# Binder design against a bacterial PqqD family protein

The target is a bacterial PqqD family protein.

Target sequence: MLAINSDTQFVLAEGISLQSIPELEHYFAFNSSTGDHFKLNHTAHWALAAFGSATSFQGLVDKFAKEYDLSQDTAKEDLSEIIRYALENNIIKEVSA

Starting binder sequence: RSLAERARAAGLPNFRPGERIRFKSDEEALRALFDVLGQLEPGSPSYRSLARFIEMVIDFVVRRAQ

Every structure and binding outcome described here is a computed prediction, not a measurement.

## 1. P17H/L40P

Both replacements fall in binder loops. Pro17 only grazes the target's Glu81, while Leu40 rests against target Ile21, Glu23 and Leu24. The design is predicted to bind far more weakly than the start, which remains the current lead.

His17 reaches target Glu81 and Tyr85 and bonds to the Asn41 backbone, but Pro40 only brushes Leu24. The binder moves, losing its Ile21 backbone bond to target Lys39 and its Arg22 salt bridge to target Asp36. Lost packing or altered loop geometry could be responsible, and the two replacements cannot be judged separately.

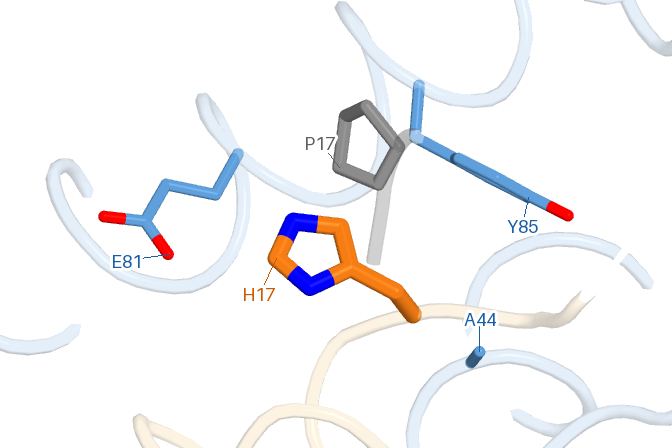
P17H near target Ala44, Glu81 and Tyr85, with the old side chain gray, the new one orange and target residues blue. Throughout, dashed lines are the polar contacts of just the one model drawn; only those that persist from model to model count as bonds in the text.

## 2. F15L/R64H

The binder's loop residue Phe15 lies against target Ala44, Ile82 and Tyr85, and Arg64 in helix 3 skims target Thr34 and Gly35. Computed binding goes down, and the pair is dropped.

Leu15 gives up the ring's contacts and only grazes target Asn41 and Thr43, while His64 makes no lasting contact. The smaller side chain at 15 is the likelier cause, although it is not tested alone.

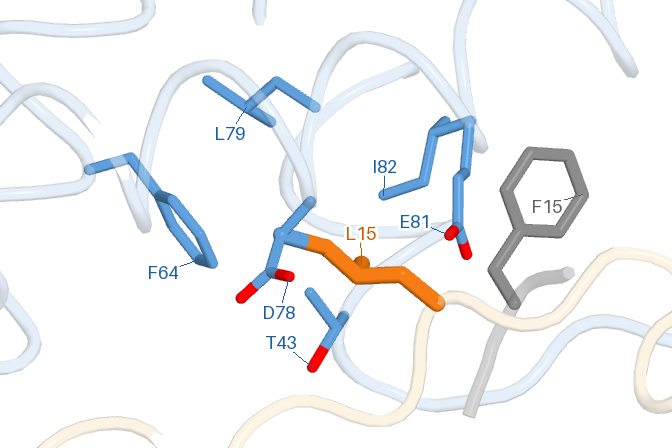
F15L with target Thr43, Phe64, Asp78, Leu79, Glu81 and Ile82.

## 3. V57Y

Val57, in binder helix 3, touches the target's Phe30. With tyrosine here the modelled interface deteriorates sharply, so valine stays.

Tyr57 reaches both Phe30 and His37 of the target, but the binder settles differently. Its Phe15 leaves target Ile82, and its Ile21 loses the backbone bond to target Lys39. The ring may be too bulky to fit without displacing other parts of the interface.

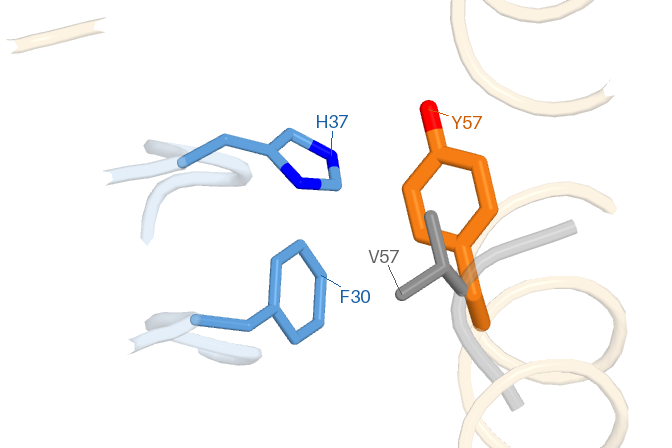
V57Y beside target Phe30 and His37.

## 4. D26E

Asp26, in binder helix 2, forms a hydrogen bond with the target's His37. The design comes out far behind in the prediction, and the start is still the current lead.

Glu26 keeps the charge but hardly meets His37, perhaps because the extra methylene carries its carboxylate out of position. New contacts appear elsewhere, including binder Pro17 with target Ile82, and one lost bond does not readily explain so large a drop.

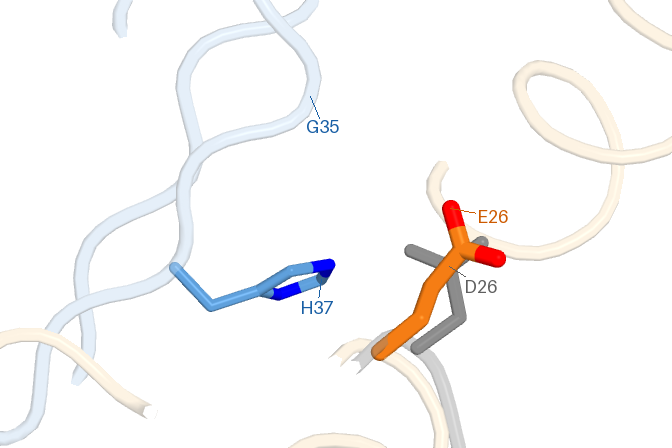
D26E near target Gly35 and His37.

## 5. L33E/F60K

Leu33 in binder helix 2 touches target Phe28, and Phe60 in helix 3 lies against target Phe30 and Ser32. Predicted binding is essentially unchanged, and neither replacement is kept.

Glu33 and Lys60 retain the same partners, though binder Met56 loses touch with target Ser17. The aliphatic stems of these charged residues can probably supply enough of the packing.

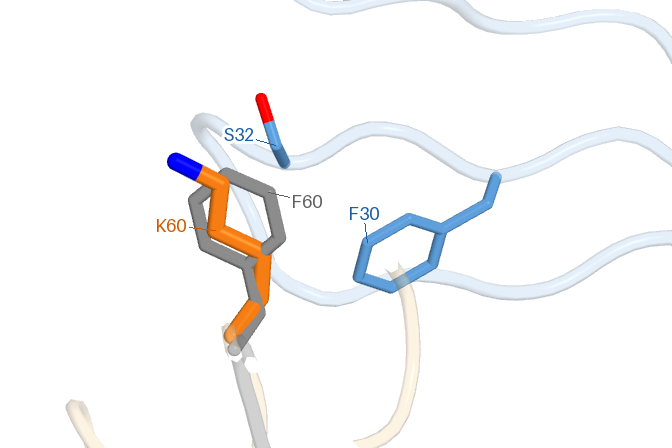
F60K against target Phe30 and Ser32.

## 6. R20I

Arg20, in the binder's strand, has no consistent partner on the target. The design is predicted to bind more tightly and becomes the current lead.

Ile20 nestles among target Phe38, Leu40, Tyr85 and Ile91. A branched hydrophobic side chain suits both a strand and this largely nonpolar pocket, which plausibly explains the gain. The preceding binder loop also rearranges: Arg16 bonds through backbone to target Thr43, and Pro17 and Glu19 to target Asn41. In exchange, binder Asn14 loses its bond to Asn41 and Phe15 leaves target Ile82.

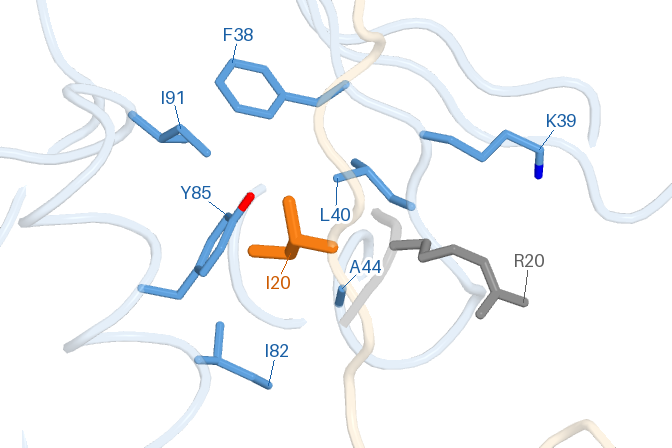
R20I among target Phe38, Lys39, Leu40, Ala44, Ile82, Tyr85 and Ile91.

## 7. L33V

Binder Leu33, which touches target Phe28, is now replaced on its own. The design comes out about level with the current lead, and leucine is retained.

Val33 still reaches Phe28. Together with the glutamate in design 5, this suggests that the contact makes few demands on side-chain shape.

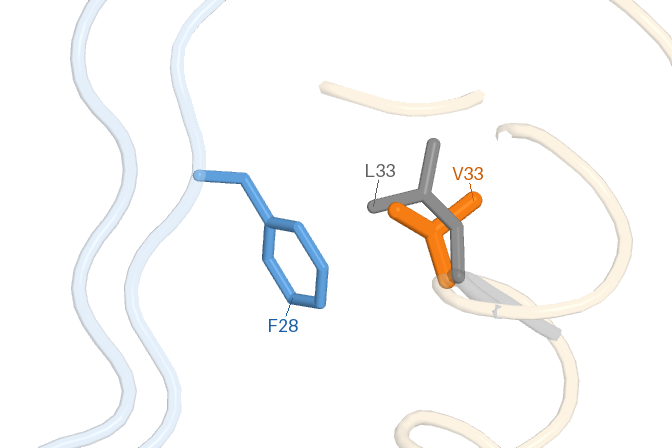
L33V next to target Phe28.

## 8. F23L

Phe23, in the loop after the binder's strand, contacts target Phe28, His37, Phe38 and Lys39, and its backbone bonds to that of His37. Computed binding holds steady, so the current lead stands.

Leu23 keeps the backbone bond and still touches His37 and Lys39, but reaches neither target phenylalanine. Those aromatic contacts apparently contribute less than their extent would suggest.

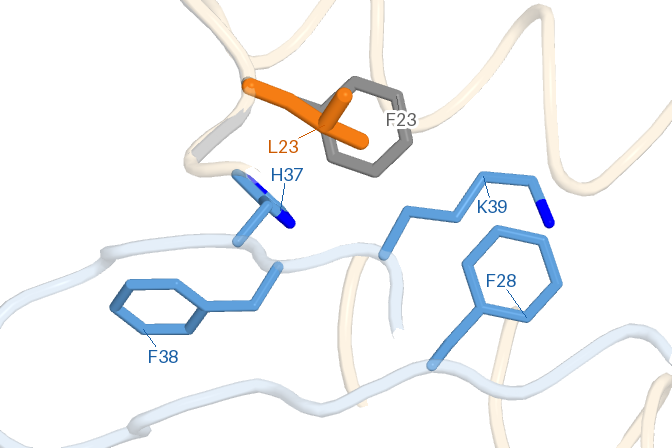
F23L with target Phe28, His37, Phe38 and Lys39.

## 9. F23H

The same binder phenylalanine, spanning target Phe28 and His37 through Lys39, is exchanged for a smaller, polar ring. The modelled interface is neither better nor worse, and Phe23 stays.

His23 touches only target His37 and preserves the backbone bond to it. That bond, which needs no particular side chain, may be what this position mainly provides.

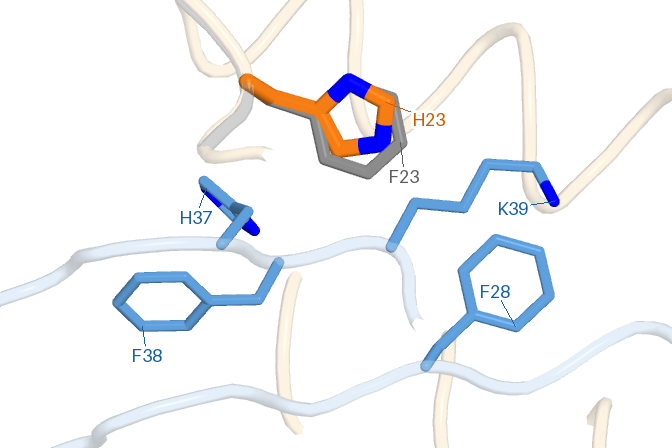
His23 from the F23H replacement, shown with target Phe28, His37, Phe38 and Lys39.

## 10. D26E

The replacement from design 4 is now made in the binder carrying Ile20, where Asp26 still bonds to target His37. Predicted binding stays about the same, and it is not adopted.

Glu26 again hardly meets His37, while binder Val57 gains contact with that histidine and Met56 leaves target Phe30. The same lost bond thus accompanies very different outcomes. Ile20 may anchor the binder well enough to make it dispensable, though the contacts do not establish this.

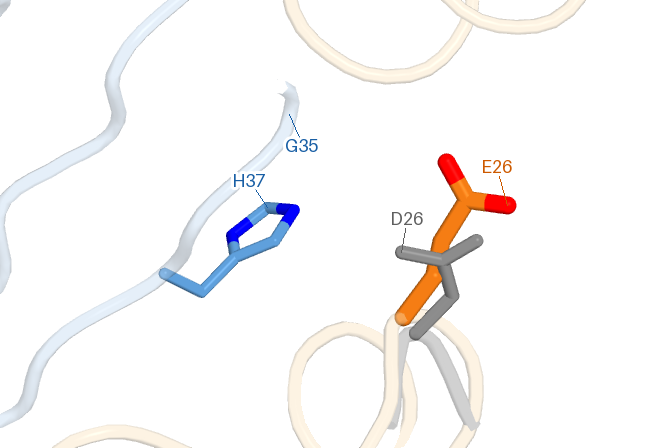
D26E in the Ile20 binder, with target Gly35 and His37.

## 11. F15Y/R22K

In the current lead, binder Phe15 no longer has a stable target contact. Arg22, in the strand, lies against target Asp36 and Phe38 and forms a salt bridge with Asp36. The modelled interface improves, and this design takes over as the current lead.

Tyr15 settles against target Thr43, Phe64, Tyr68 and Leu70 and forms a hydrogen bond with Asp78. Lys22 reproduces the arginine's contacts. Tyrosine suits a site that combines nonpolar surface with a carboxylate, making it the likelier source of the gain, but neither replacement is tested alone.

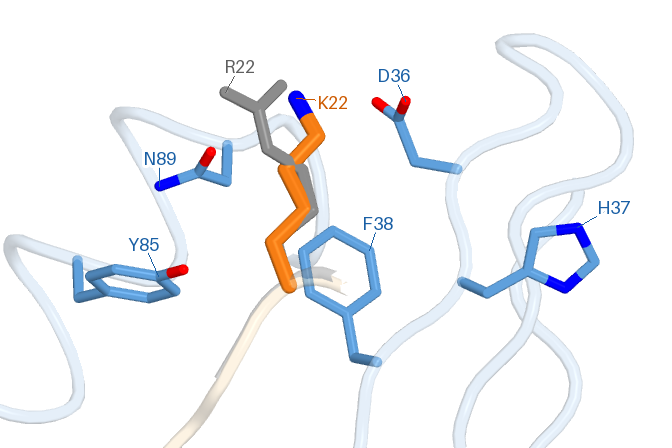
R22K with target Asp36, His37, Phe38, Tyr85 and Asn89.

## 12. F53S

Phe53, in binder helix 3, covers target Ser17, Gln19, Phe28 and Phe30. The design is predicted to bind worse and is set aside.

Ser53 forms a hydrogen bond with Gln19 but gives up the rest. Binder Asp26 also loses its bond to target His37, and Met56 its contact with Ser17. A small polar group probably cannot make up for a ring lying across the target's aromatic strand surface.

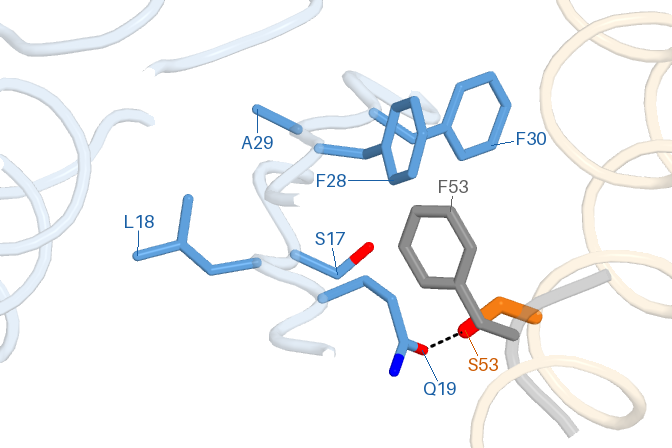
F53S facing target Ser17, Leu18, Gln19, Phe28, Ala29 and Phe30.

## 13. E5Q/F23A

Glu5, in binder helix 1, has no regular target partner, whereas Phe23 contacts target Phe28, His37, Phe38 and Lys39. The prediction shows no real change, and the current lead keeps both original residues.

Gln5 remains uninvolved. Ala23 still touches target His37 and keeps the backbone bond, and binder Phe53 picks up target Ala29. As with leucine and histidine, the phenyl ring at 23 appears expendable.

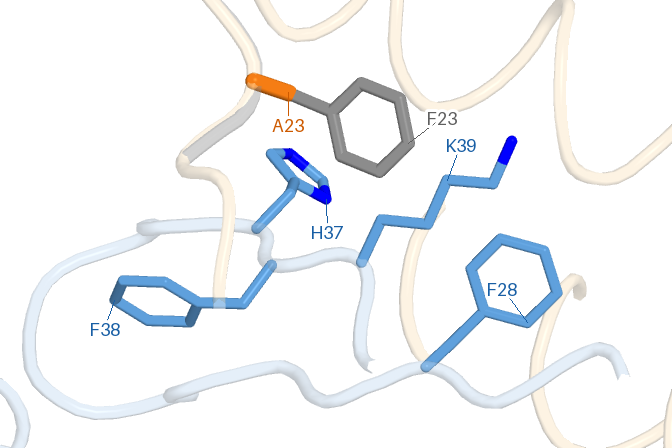
F23A alongside target Phe28, His37, Phe38 and Lys39.

## 14. I21E

Ile21, in the binder's strand, pairs with target Lys39 through a backbone hydrogen bond. Computed binding scarcely moves, so isoleucine is kept.

Glu21 preserves that bond and forms no salt bridge with the lysine. The position seems to work through its main chain, and an opposite charge nearby brings no evident benefit.

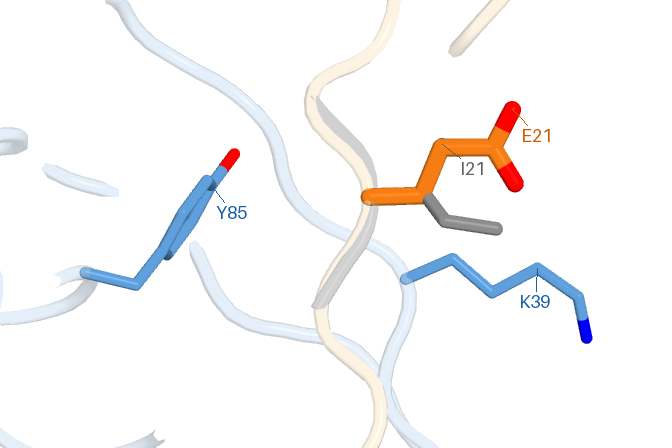
I21E near target Lys39 and Tyr85.

## 15. E19H/I20Q

The binder's loop residue Glu19 touches target Asn41 and bonds to it through backbone. Ile20 occupies the pocket of target Phe38, Leu40, Ala44, Tyr85 and Ile91. The design ties with the current lead in the prediction and is not carried forward.

His19 keeps the Asn41 interactions. Gln20 loses Phe38 and Ile91 but holds the other pocket contacts and bonds to the backbone of target Ile82, while binder Lys22 gains a backbone bond to Tyr85. These bonds may offset the lost packing, so the pocket seems to accept a neutral polar residue, at least alongside His19.

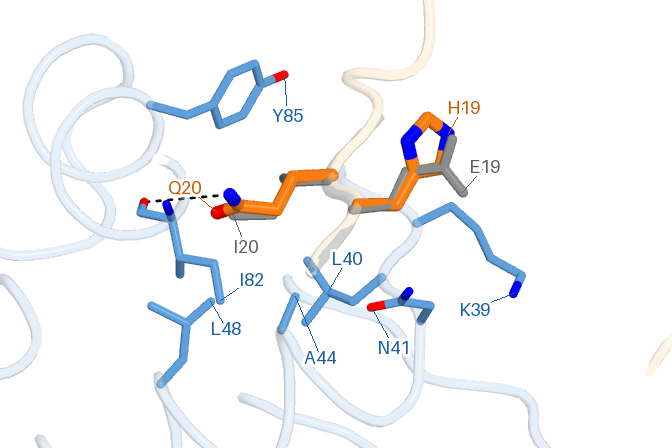
E19H/I20Q with target Lys39, Leu40, Asn41, Ala44, Leu48, Ile82 and Tyr85.

## 16. A29M/L33A

In binder helix 2, Ala29 touches target His37 and Leu33 touches target Phe28. Predicted binding is much the same, leaving the current lead in place.

Met29 keeps the His37 contact, while Ala33 only brushes Phe28. Binder Leu50 now reaches Phe28, and Phe53 reaches target Ala29. Neighboring side chains may be compensating, consistent with the tolerance already seen at 33.

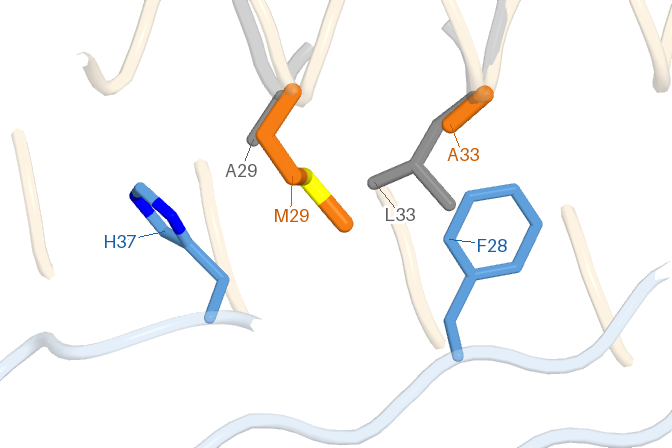
A29M/L33A beside target Phe28 and His37.

## What the predictions favor

The best design overall is design 11, carrying F15Y/R20I/R22K. It is predicted to bind far better than the start, and its interface is modelled with confidence.

Final binder sequence: RSLAERARAAGLPNYRPGEIIKFKSDEEALRALFDVLGQLEPGSPSYRSLARFIEMVIDFVVRRAQ

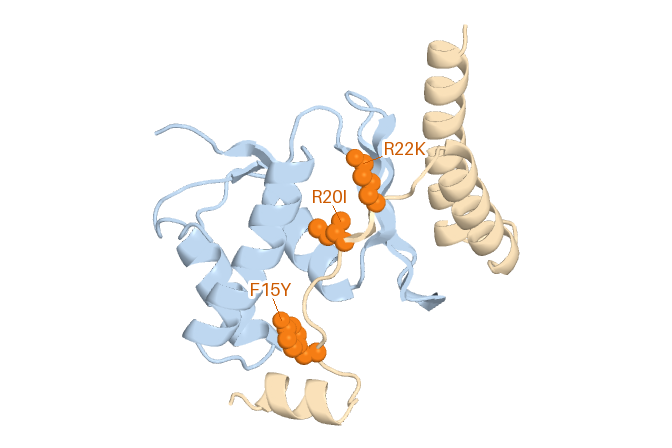
The whole final complex, with the target pale blue, the binder pale orange and side chains that differ from the start as orange spheres.

The predictions favor a binder whose loop and strand follow target His37 through Thr43, with backbone bonds from binder positions 16, 17, 19, 21 and 23. Side chains at 19, 21 and 23 appear flexible in identity as long as those bonds survive.

Binder position 20 favors isoleucine over arginine in the pocket around target Leu40 and Tyr85, with glutamine a possible alternative. Position 15 appears best served by tyrosine, which meets target Phe64 and Tyr68 and bonds to Asp78. At 22, either lysine or arginine supplies the salt bridge to target Asp36.

On the helical side, the predictions favor a large aromatic residue at binder position 53, over target Phe28 and Phe30, and a compact one at 57. Positions 29, 33 and 60 look tolerant. Avoid serine at 53 and tyrosine at 57, and treat P17H/L40P and F15L/R64H as unfavorable pairs. Aspartate is the safer choice at 26, since the computed cost of glutamate ranges from large to negligible depending on the rest of the binder.